The target was an LtfC/p132/Gp6 beta-sandwich domain-containing protein from Rhodococcus, possibly a single domain of it: MSTNQIGLTPTECKLVLATGGDFQWTFRYDGGNYPAGSSLYFIVGEDQWDFTISGDTATIKIESAVADLVPTQTRFRLIFKETTTPTTETVIAYGTVTRVGR

The starting binder was a nanobody, numbered sequentially along its chain: QVKLQESGGGLVQPGGSLRLSCASSVPSSSIVRWGWYRQAPGKQRELVAGITRSGSTNYADSVKGRFTISRDDAKNTVFLQMNSLTTEDTAVYYCNALVLRNNRLRDYWGQGTQVTVSS

Backbone model:
Amino acid sequence: MSTNQIGLTPTECKLVLATGGDFQWTFRYDGGNYPAGSSLYFIVGEDQWDFTISGDTATIKIESAVADLVPTQTRFRLIFKETTTPTTETVIAYGTVTRVGR
Amino acid sequence: QVKLQESGGGLVQPGGSLRLSCASSVPSSSIVRWGWYRQAPGKQRELVAGITRSGSTNYADSVKGRFTISRDDAKNTVFLQMNSLTTEDTAVYYCNALVLRNNRLRDYWGQGTQVTVSS
């Protein structure tokens, strides 16, 4: 049931959230720094969760008090935005939240 | 490593057309966005056209309506159709691919192909 039949699709995956734990993730850029002015963020349901970019490393930390509010099966997208002229926004991953733990 | 090979550059008269191609050594499924950039002597490299994995396109204002970016995923190839060329389009054109692998992003660049628009 995972055939992608509507256009080209980004990587489909699960966003795993552990109940009671902070969500932390690191996303690297190889071959140099992230482009100046770029941003990386999740859209989780209706909320935006921003990475902090420093050099070649994008990090995110979402406190458990916020992350625990996200129900399992909530839809998400991971978006990389570049400040080209015009700007380029790429959905690099998408899927649903999978909640684990207590 | 990812390798990008451009082809299709050359000399063309104003008003003419060229089609650039760029083939990737990795499957298109690894490429989240293709881009064509160009650099004229003494100028900074600029985006000409981009196409995302979902099929969304963007174009520099200077080429809208004249250039079309497209892709053939079965051949791991992106194209740039360039119509109504002017001398202002003379530049080295570079293929670019943004690759996602192992939770890492990386830009890859081709070596460039010269496009010269001259009478």

The site combined hydrophobic strand residues of the target (W25, F27, F80, I92) with loop residue Y29 and the charges of R28, D30 and E82. The binder's CDR3 lay across this patch, CDR1 met target E82, T90 and I92, and CDR2 reached L8, T9, P10 and T88. All structures and binding outcomes here came from computational prediction, not measurement.

## Variant 1

S54->T with L98->I was predicted to impair binding severely. Binder S54 had only grazed target L8, whereas L98 in CDR3 had rested against Y29 and F80. Isoleucine branches nearer the backbone and may have fitted those rings poorly, but the variant had no reliable pose, and the edits could not be separated.

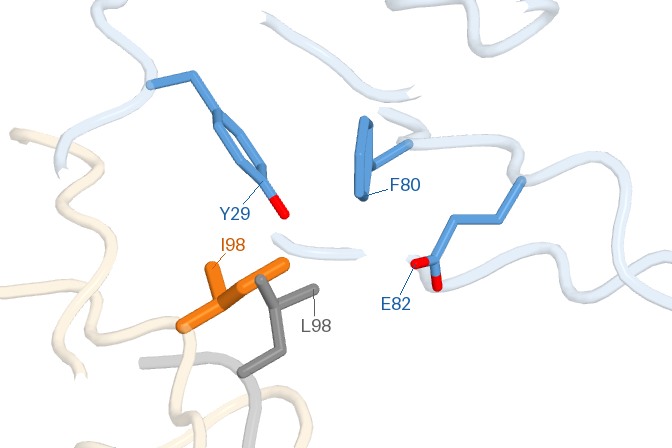
L98->I beside target Y29, F80 and E82, with the old side chain gray, the new one orange and target residues blue. Only one of the repeated predictions is pictured each time, with dashes for its possible hydrogen bonds; the text counts only contacts that most of the models share.

## Variant 2

With R33->D and N103->G, predicted affinity fell sharply. Binder R33 had formed a salt bridge with target E82 and leaned on T90, so aspartate would face a like charge. Glycine removed the side chain that had touched target W25 and F27. Either could explain why no dependable complex emerged.

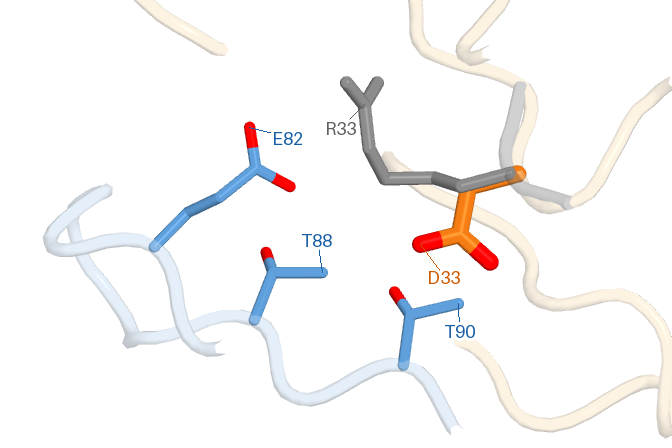
R33->D near target E82, T88 and T90, overlaid on the earlier design's pose.

## Variant 3

S54->T, Y59->R, L98->I and N103->D together were expected to hurt badly. Binder Y59 had scarcely reached target P86, and D103 would put a charge beside W25 and F27. The pose was unresolved, but the two edits shared with variant 1 may have been enough.

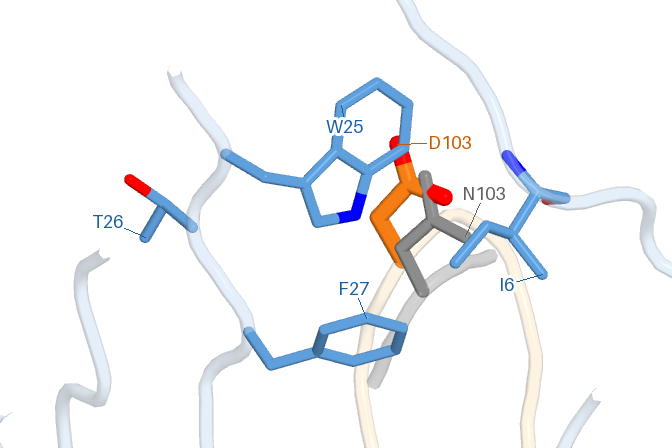
N103->D beside target W25, T26 and F27.

## Variant 4

R106->W alone caused a steep fall in predicted affinity. The binder's arginine had lain against target D30, and no trustworthy pose remained without it. A rigid, uncharged indole probably suited this acidic loop less well than a flexible, positive side chain.

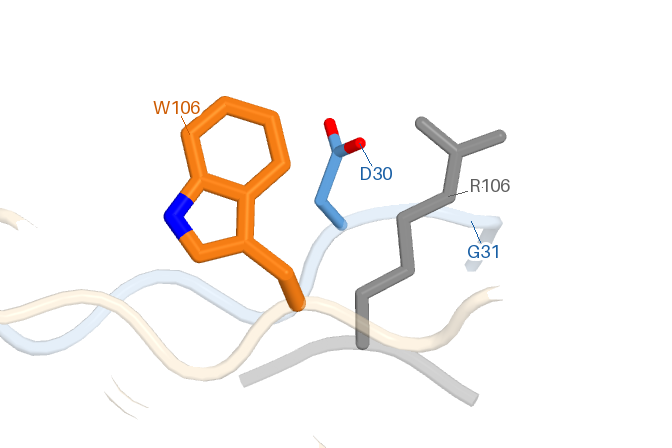
R106->W near target D30 and G31.

## Variant 5

N103->Y with D107->E was predicted to improve binding, and both edits were carried forward. Binder Y103 still met target W25 and F27, perhaps offering them more surface. E107 lost the aspartate's hydrogen bond to target Y29 and stayed near the like-charged E82, while binder T52 gained contact with T90. Neither edit could be credited alone.

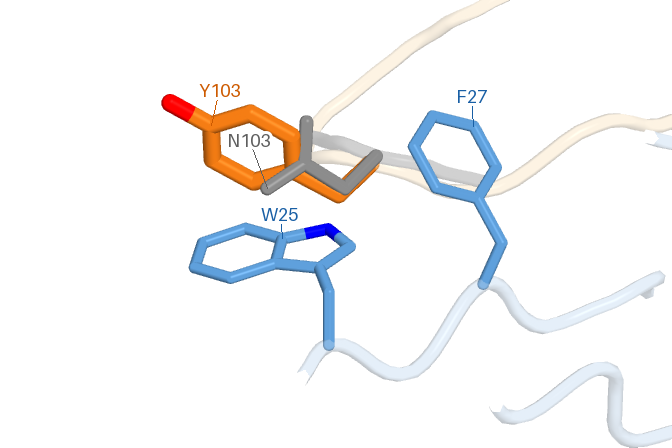
N103->Y beside target W25 and F27.

## Variant 6

R33->N and Y59->R were expected to hurt greatly compared with the best design so far, now variant 5. No credible pose was found. Short, neutral asparagine could not reproduce the salt bridge to target E82, a likelier cause than losing the marginal touch of binder Y59 on P86.

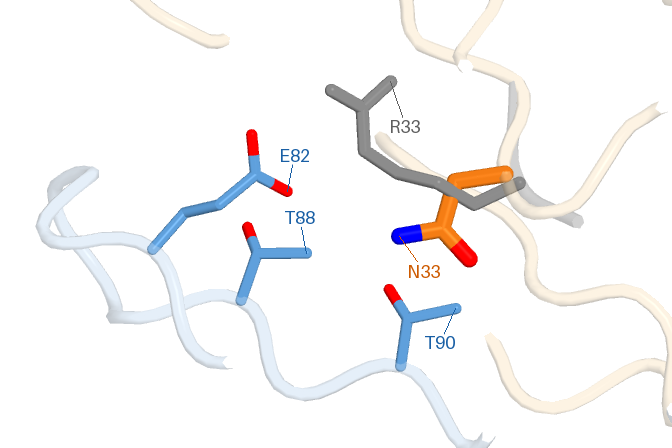
R33->N near target E82, T88 and T90, placed on the earlier design's pose.

## Variant 7

Predicted affinity rose with S54->F, R101->I, Y103->S and R104->N, and all four were kept. Binder position 54 moved from target P10 to V91 and Y94, good hydrophobic partners for a phenyl ring. S103 hydrogen-bonded to target W25, touched F27 and paired backbone to backbone with R28. Position 101 made no lasting contact before or after.

N104 gave up a salt bridge to target D30 but escaped the like charge of R28, and binder R106 bridged to D30 in this model. Binder R53 lost its hydrogen bonds to target T11 and the T9 backbone. The gain belonged to the set as a whole.

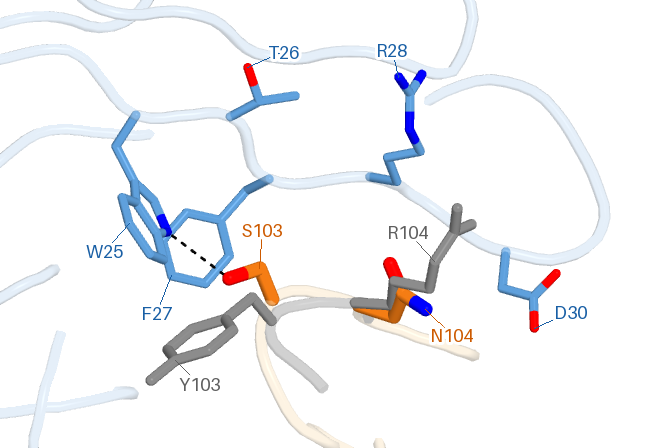
Y103->S and R104->N along target W25, F27, R28 and D30.

## Variant 8

R33->Q, T52->S, N104->S and L105->E were predicted to impair binding heavily relative to variant 7, and the pose became uncertain. Binder L105 had nestled among target Y29, F80 and I92, where burying a carboxylate should be costly. The edits also removed the salt bridge to E82 and trimmed the threonine touching T90, so several causes were plausible.

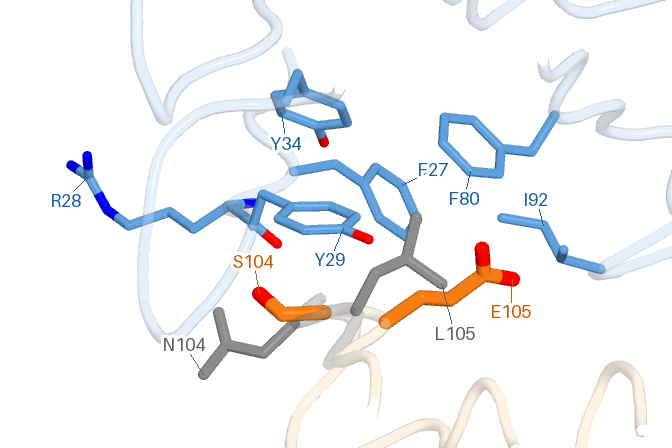
L105->E and N104->S near target R28, Y29, F80 and I92, superposed on the earlier design's pose.

## Variant 9

L105->F was expected to help, and it was carried forward. The binder's leucine had touched target Y29, F80 and I92; phenylalanine reached F27, Y29, Y34, L40 and I92 and kept the backbone hydrogen bonds to R28 and D30. Nearby, binder L98 gained contact with Y29 and L100 lost contact with I92. The larger, flat ring probably filled this aromatic pocket more completely.

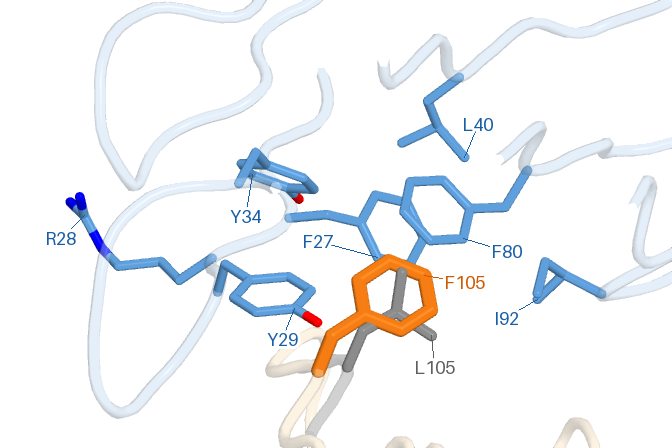
L105->F among target F27, Y29, Y34, L40, F80 and I92.

## Variant 10

L100->Y with F105->Y lowered predicted affinity drastically from that of variant 9, the best design so far. Binder L100 had lain on target F27, next to the pocket holding F105. Added bulk at 100 or a buried hydroxyl at 105 could have been responsible, though there was no reliable pose to inspect.

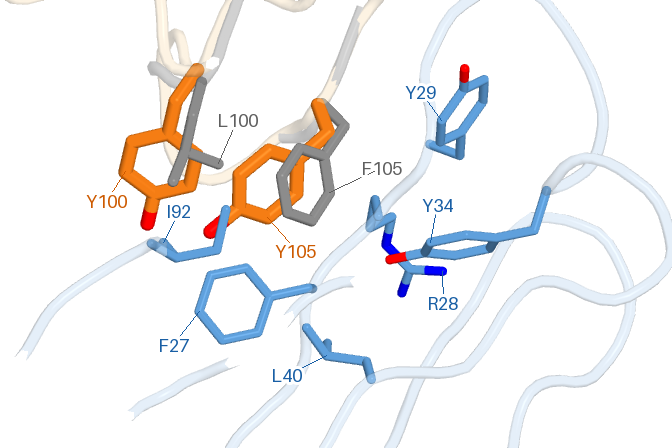
F105->Y and L100->Y near target F27, Y29, L40 and I92, laid over the earlier design's pose.

## Variant 11

Y59->F and F105->Y were predicted to impair binding greatly. Again the complex could not be placed with confidence. Because binder Y59 only brushed target P86, suspicion fell on the edit shared with variant 10. The pocket may have lacked room, or a hydrogen-bond partner, for the hydroxyl of Y105.

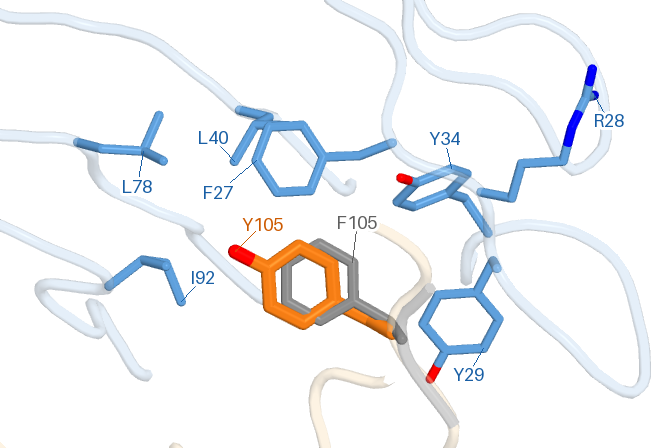
F105->Y among target F27, Y34, L40 and L78, shown on the earlier design's pose.

## Variant 12

L100->A was expected to hurt. The binder's leucine had pressed against target F27, whereas alanine only skimmed G7, L8, F27 and I92. Binder T52 also lost its contact with T90. The pose survived, but a methyl group apparently covered too little of this hydrophobic surface.

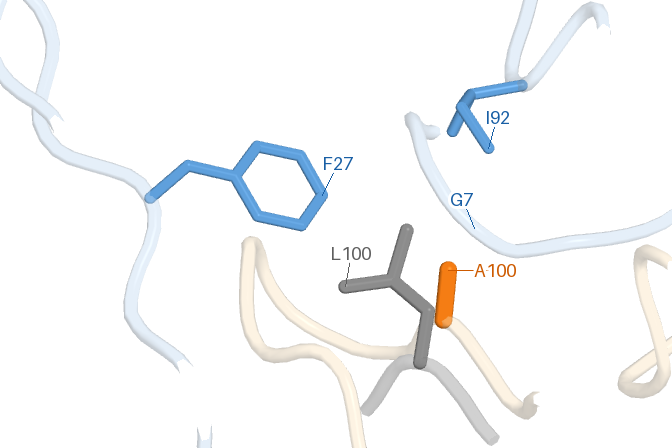
L100->A near target G7, F27 and I92.

## Variant 13

Predicted affinity dropped steeply with R33->A and N104->R, and no convincing pose remained. Alanine removed the binder's salt bridge to target E82 and the long chain lying on T90. Arginine at 104 would again sit near target R28, but earlier designs had accommodated it, making R33->A the stronger suspect.

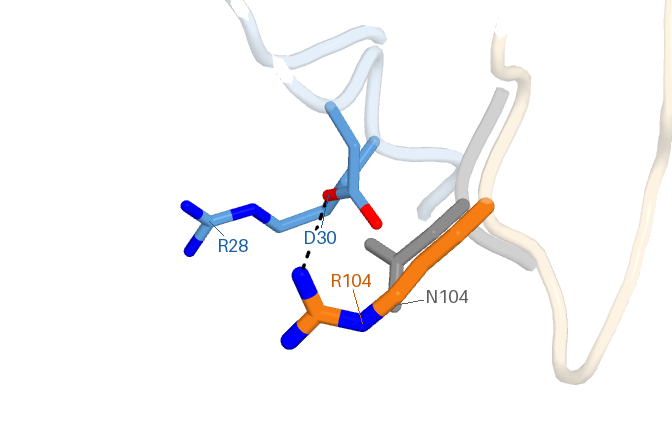
N104->R beside target R28 and D30.

## Variant 14

S29->Y, L98->G, S103->Y and R106->K were expected to hurt severely. Binder S29 had made no consistent contact, and lysine kept the positive charge near target D30. Glycine stripped away the packing on target Y29 and F80, while Y103, tolerated in variant 5, might have crowded the newer CDR3. Without a dependable pose, the cause stayed open.

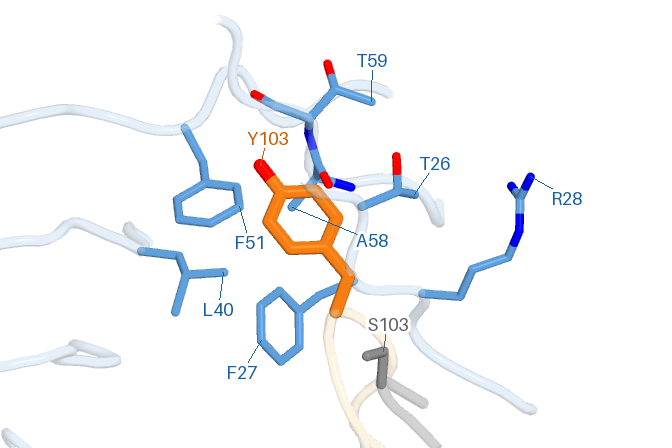
S103->Y near target T26, F27, R28 and L40, overlaid on the earlier design's pose.

## Variant 15

F54->L with S103->N left predicted affinity essentially unchanged, and neither edit was kept. Binder L54 covered target V91 and Y94 as phenylalanine had, suggesting that a ring was not essential there. N103 traded the hydrogen bond to W25 for packing and retained its contact with F27 and backbone pairing with R28. Binder R53 lost its hydrogen bond to the I92 backbone, with no evident net cost.

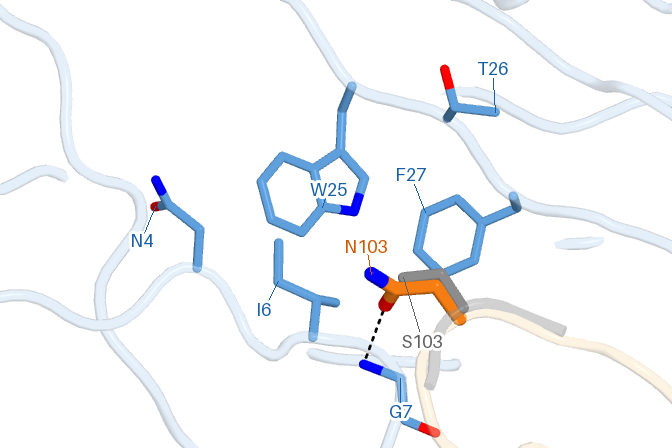
S103->N beside target W25, T26 and F27.

## Variant 16

R33->H and R53->V were predicted to impair binding strongly. Binder H33 made no salt bridge to target E82 and only grazed T88 and T90. V53 lost the arginine's hydrogen bond to the I92 backbone and found no steady partner, and binder N58 lost its bond to T88. The shorter side chains seemed to loosen the hold of CDR1 and CDR2 on this strand.

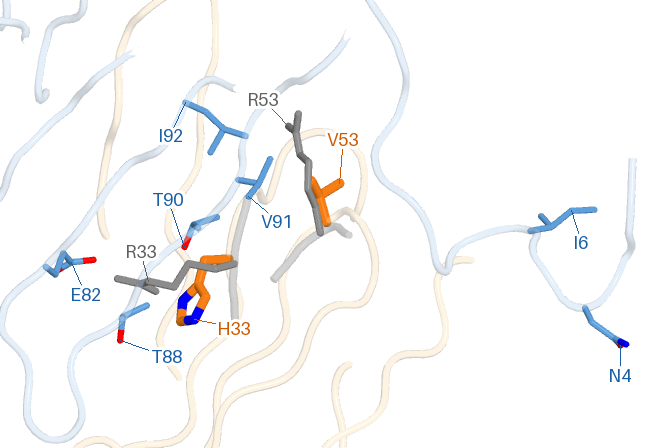
R33->H and R53->V near target E82, T88, T90 and I92.

## Variant 17

With F54->P, L100->I, S103->N and F105->W, predicted affinity fell a long way. Tryptophan may have overfilled the pocket around target Y34 and L40. Proline could have distorted CDR2 beside V91 and Y94, and isoleucine changed the shape offered to F27. N103 had been tolerated before, but the uncertain pose left the others unresolved.

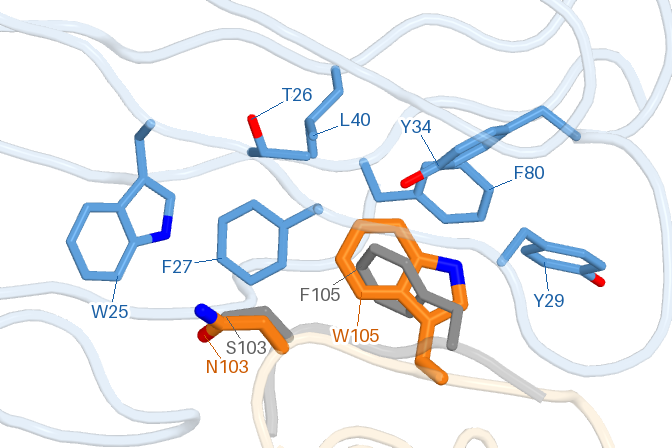
F105->W and S103->N among target W25, F27, Y29, Y34 and L40.

## Variant 18

F105->P by itself was expected to hurt profoundly, and it yielded no reliable complex. Binder F105 had both filled the pocket and hydrogen-bonded through its backbone to target R28 and D30. Proline is smaller, lacks an amide hydrogen and constrains the chain, so it probably undermined both roles.

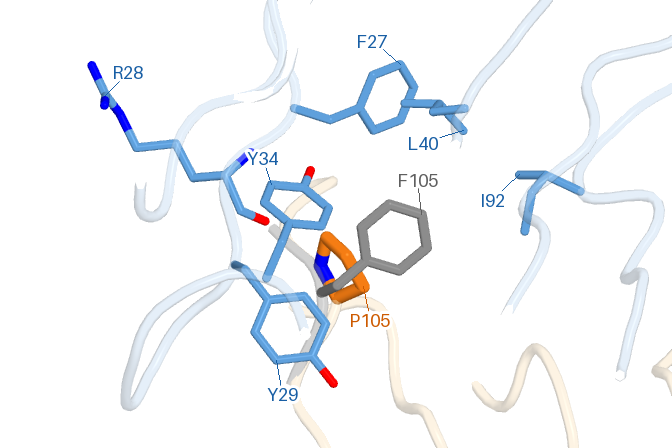
F105->P near target F27, R28, Y29 and I92, placed on the earlier design's pose.

## Variant 19

R33->Q, R53->L, F54->S and N104->R brought a large fall in predicted affinity. In a shifted pose, binder Q33 made hydrogen bonds to target E82 and T90 but no salt bridge. L53 touched P10 instead of bonding to the I92 backbone, S54 left V91 and Y94, and binder N58 lost its bonds to T87 and T88. R104 regained the D30 salt bridge along with the like charge of R28, which apparently did not offset these losses.

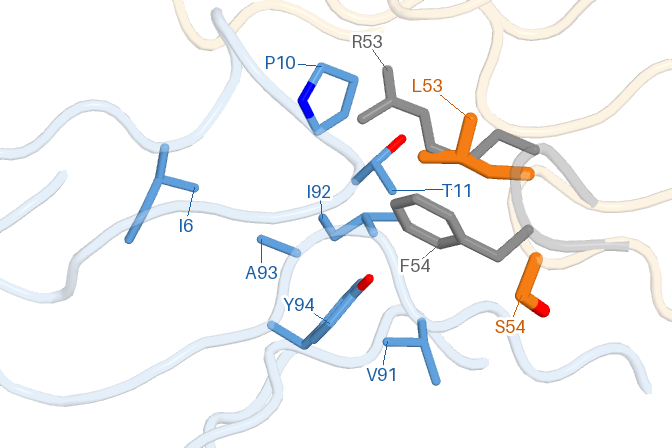
R53->L and F54->S near target P10, V91, I92 and Y94.

## What the predictions favor

Variant 9 was the best design overall, with a confidently modelled interface and predicted binding far better than at the start. It differed from the starting nanobody by S54->F, R101->I, N103->S, R104->N, L105->F and D107->E.

Its sequence was: QVKLQESGGGLVQPGGSLRLSCASSVPSSSIVRWGWYRQAPGKQRELVAGITRFGSTNYADSVKGRFTISRDDAKNTVFLQMNSLTTEDTAVYYCNALVLINSNFREYWGQGTQVTVSS

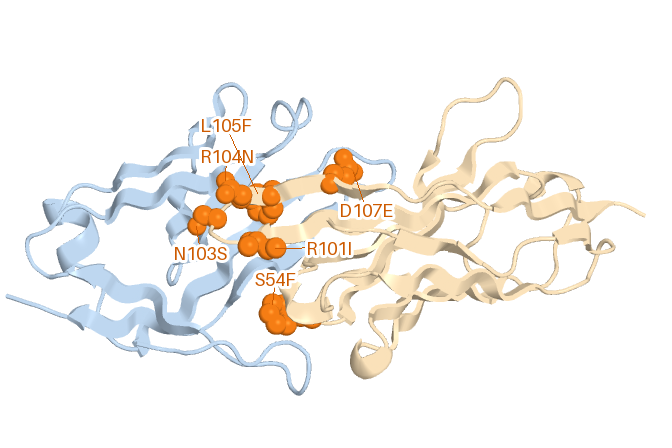
The final complex, with the target pale blue, the binder pale orange and side chains that differ from the start as orange spheres.

The predictions favored a hydrophobic CDR3 anchor: phenylalanine at binder 105, lodged among target F27, Y29, Y34, L40 and I92, with its backbone paired to R28 and D30. Leucines supported it at 98, on target Y29 and F80, and at 100, on F27. Position 103 was more permissive, accepting serine, asparagine or, in an earlier background, tyrosine.

Around that core, they favored arginine at binder 33, facing target E82, and at 106, beside D30. Every variant replacing R33 was predicted to bind far worse, although each carried other edits. Binder V32, T52, R53 and N58 held the target stretch from P86 to I92, and either phenylalanine or leucine at 54 covered V91 and Y94.

The clearest changes to avoid, each tested alone, were proline at 105, tryptophan at 106 and alanine at 100. Evidence from combined edits also argued against tyrosine, tryptophan or glutamate at 105, isoleucine or glycine at 98, and giving up the positive charge at 33.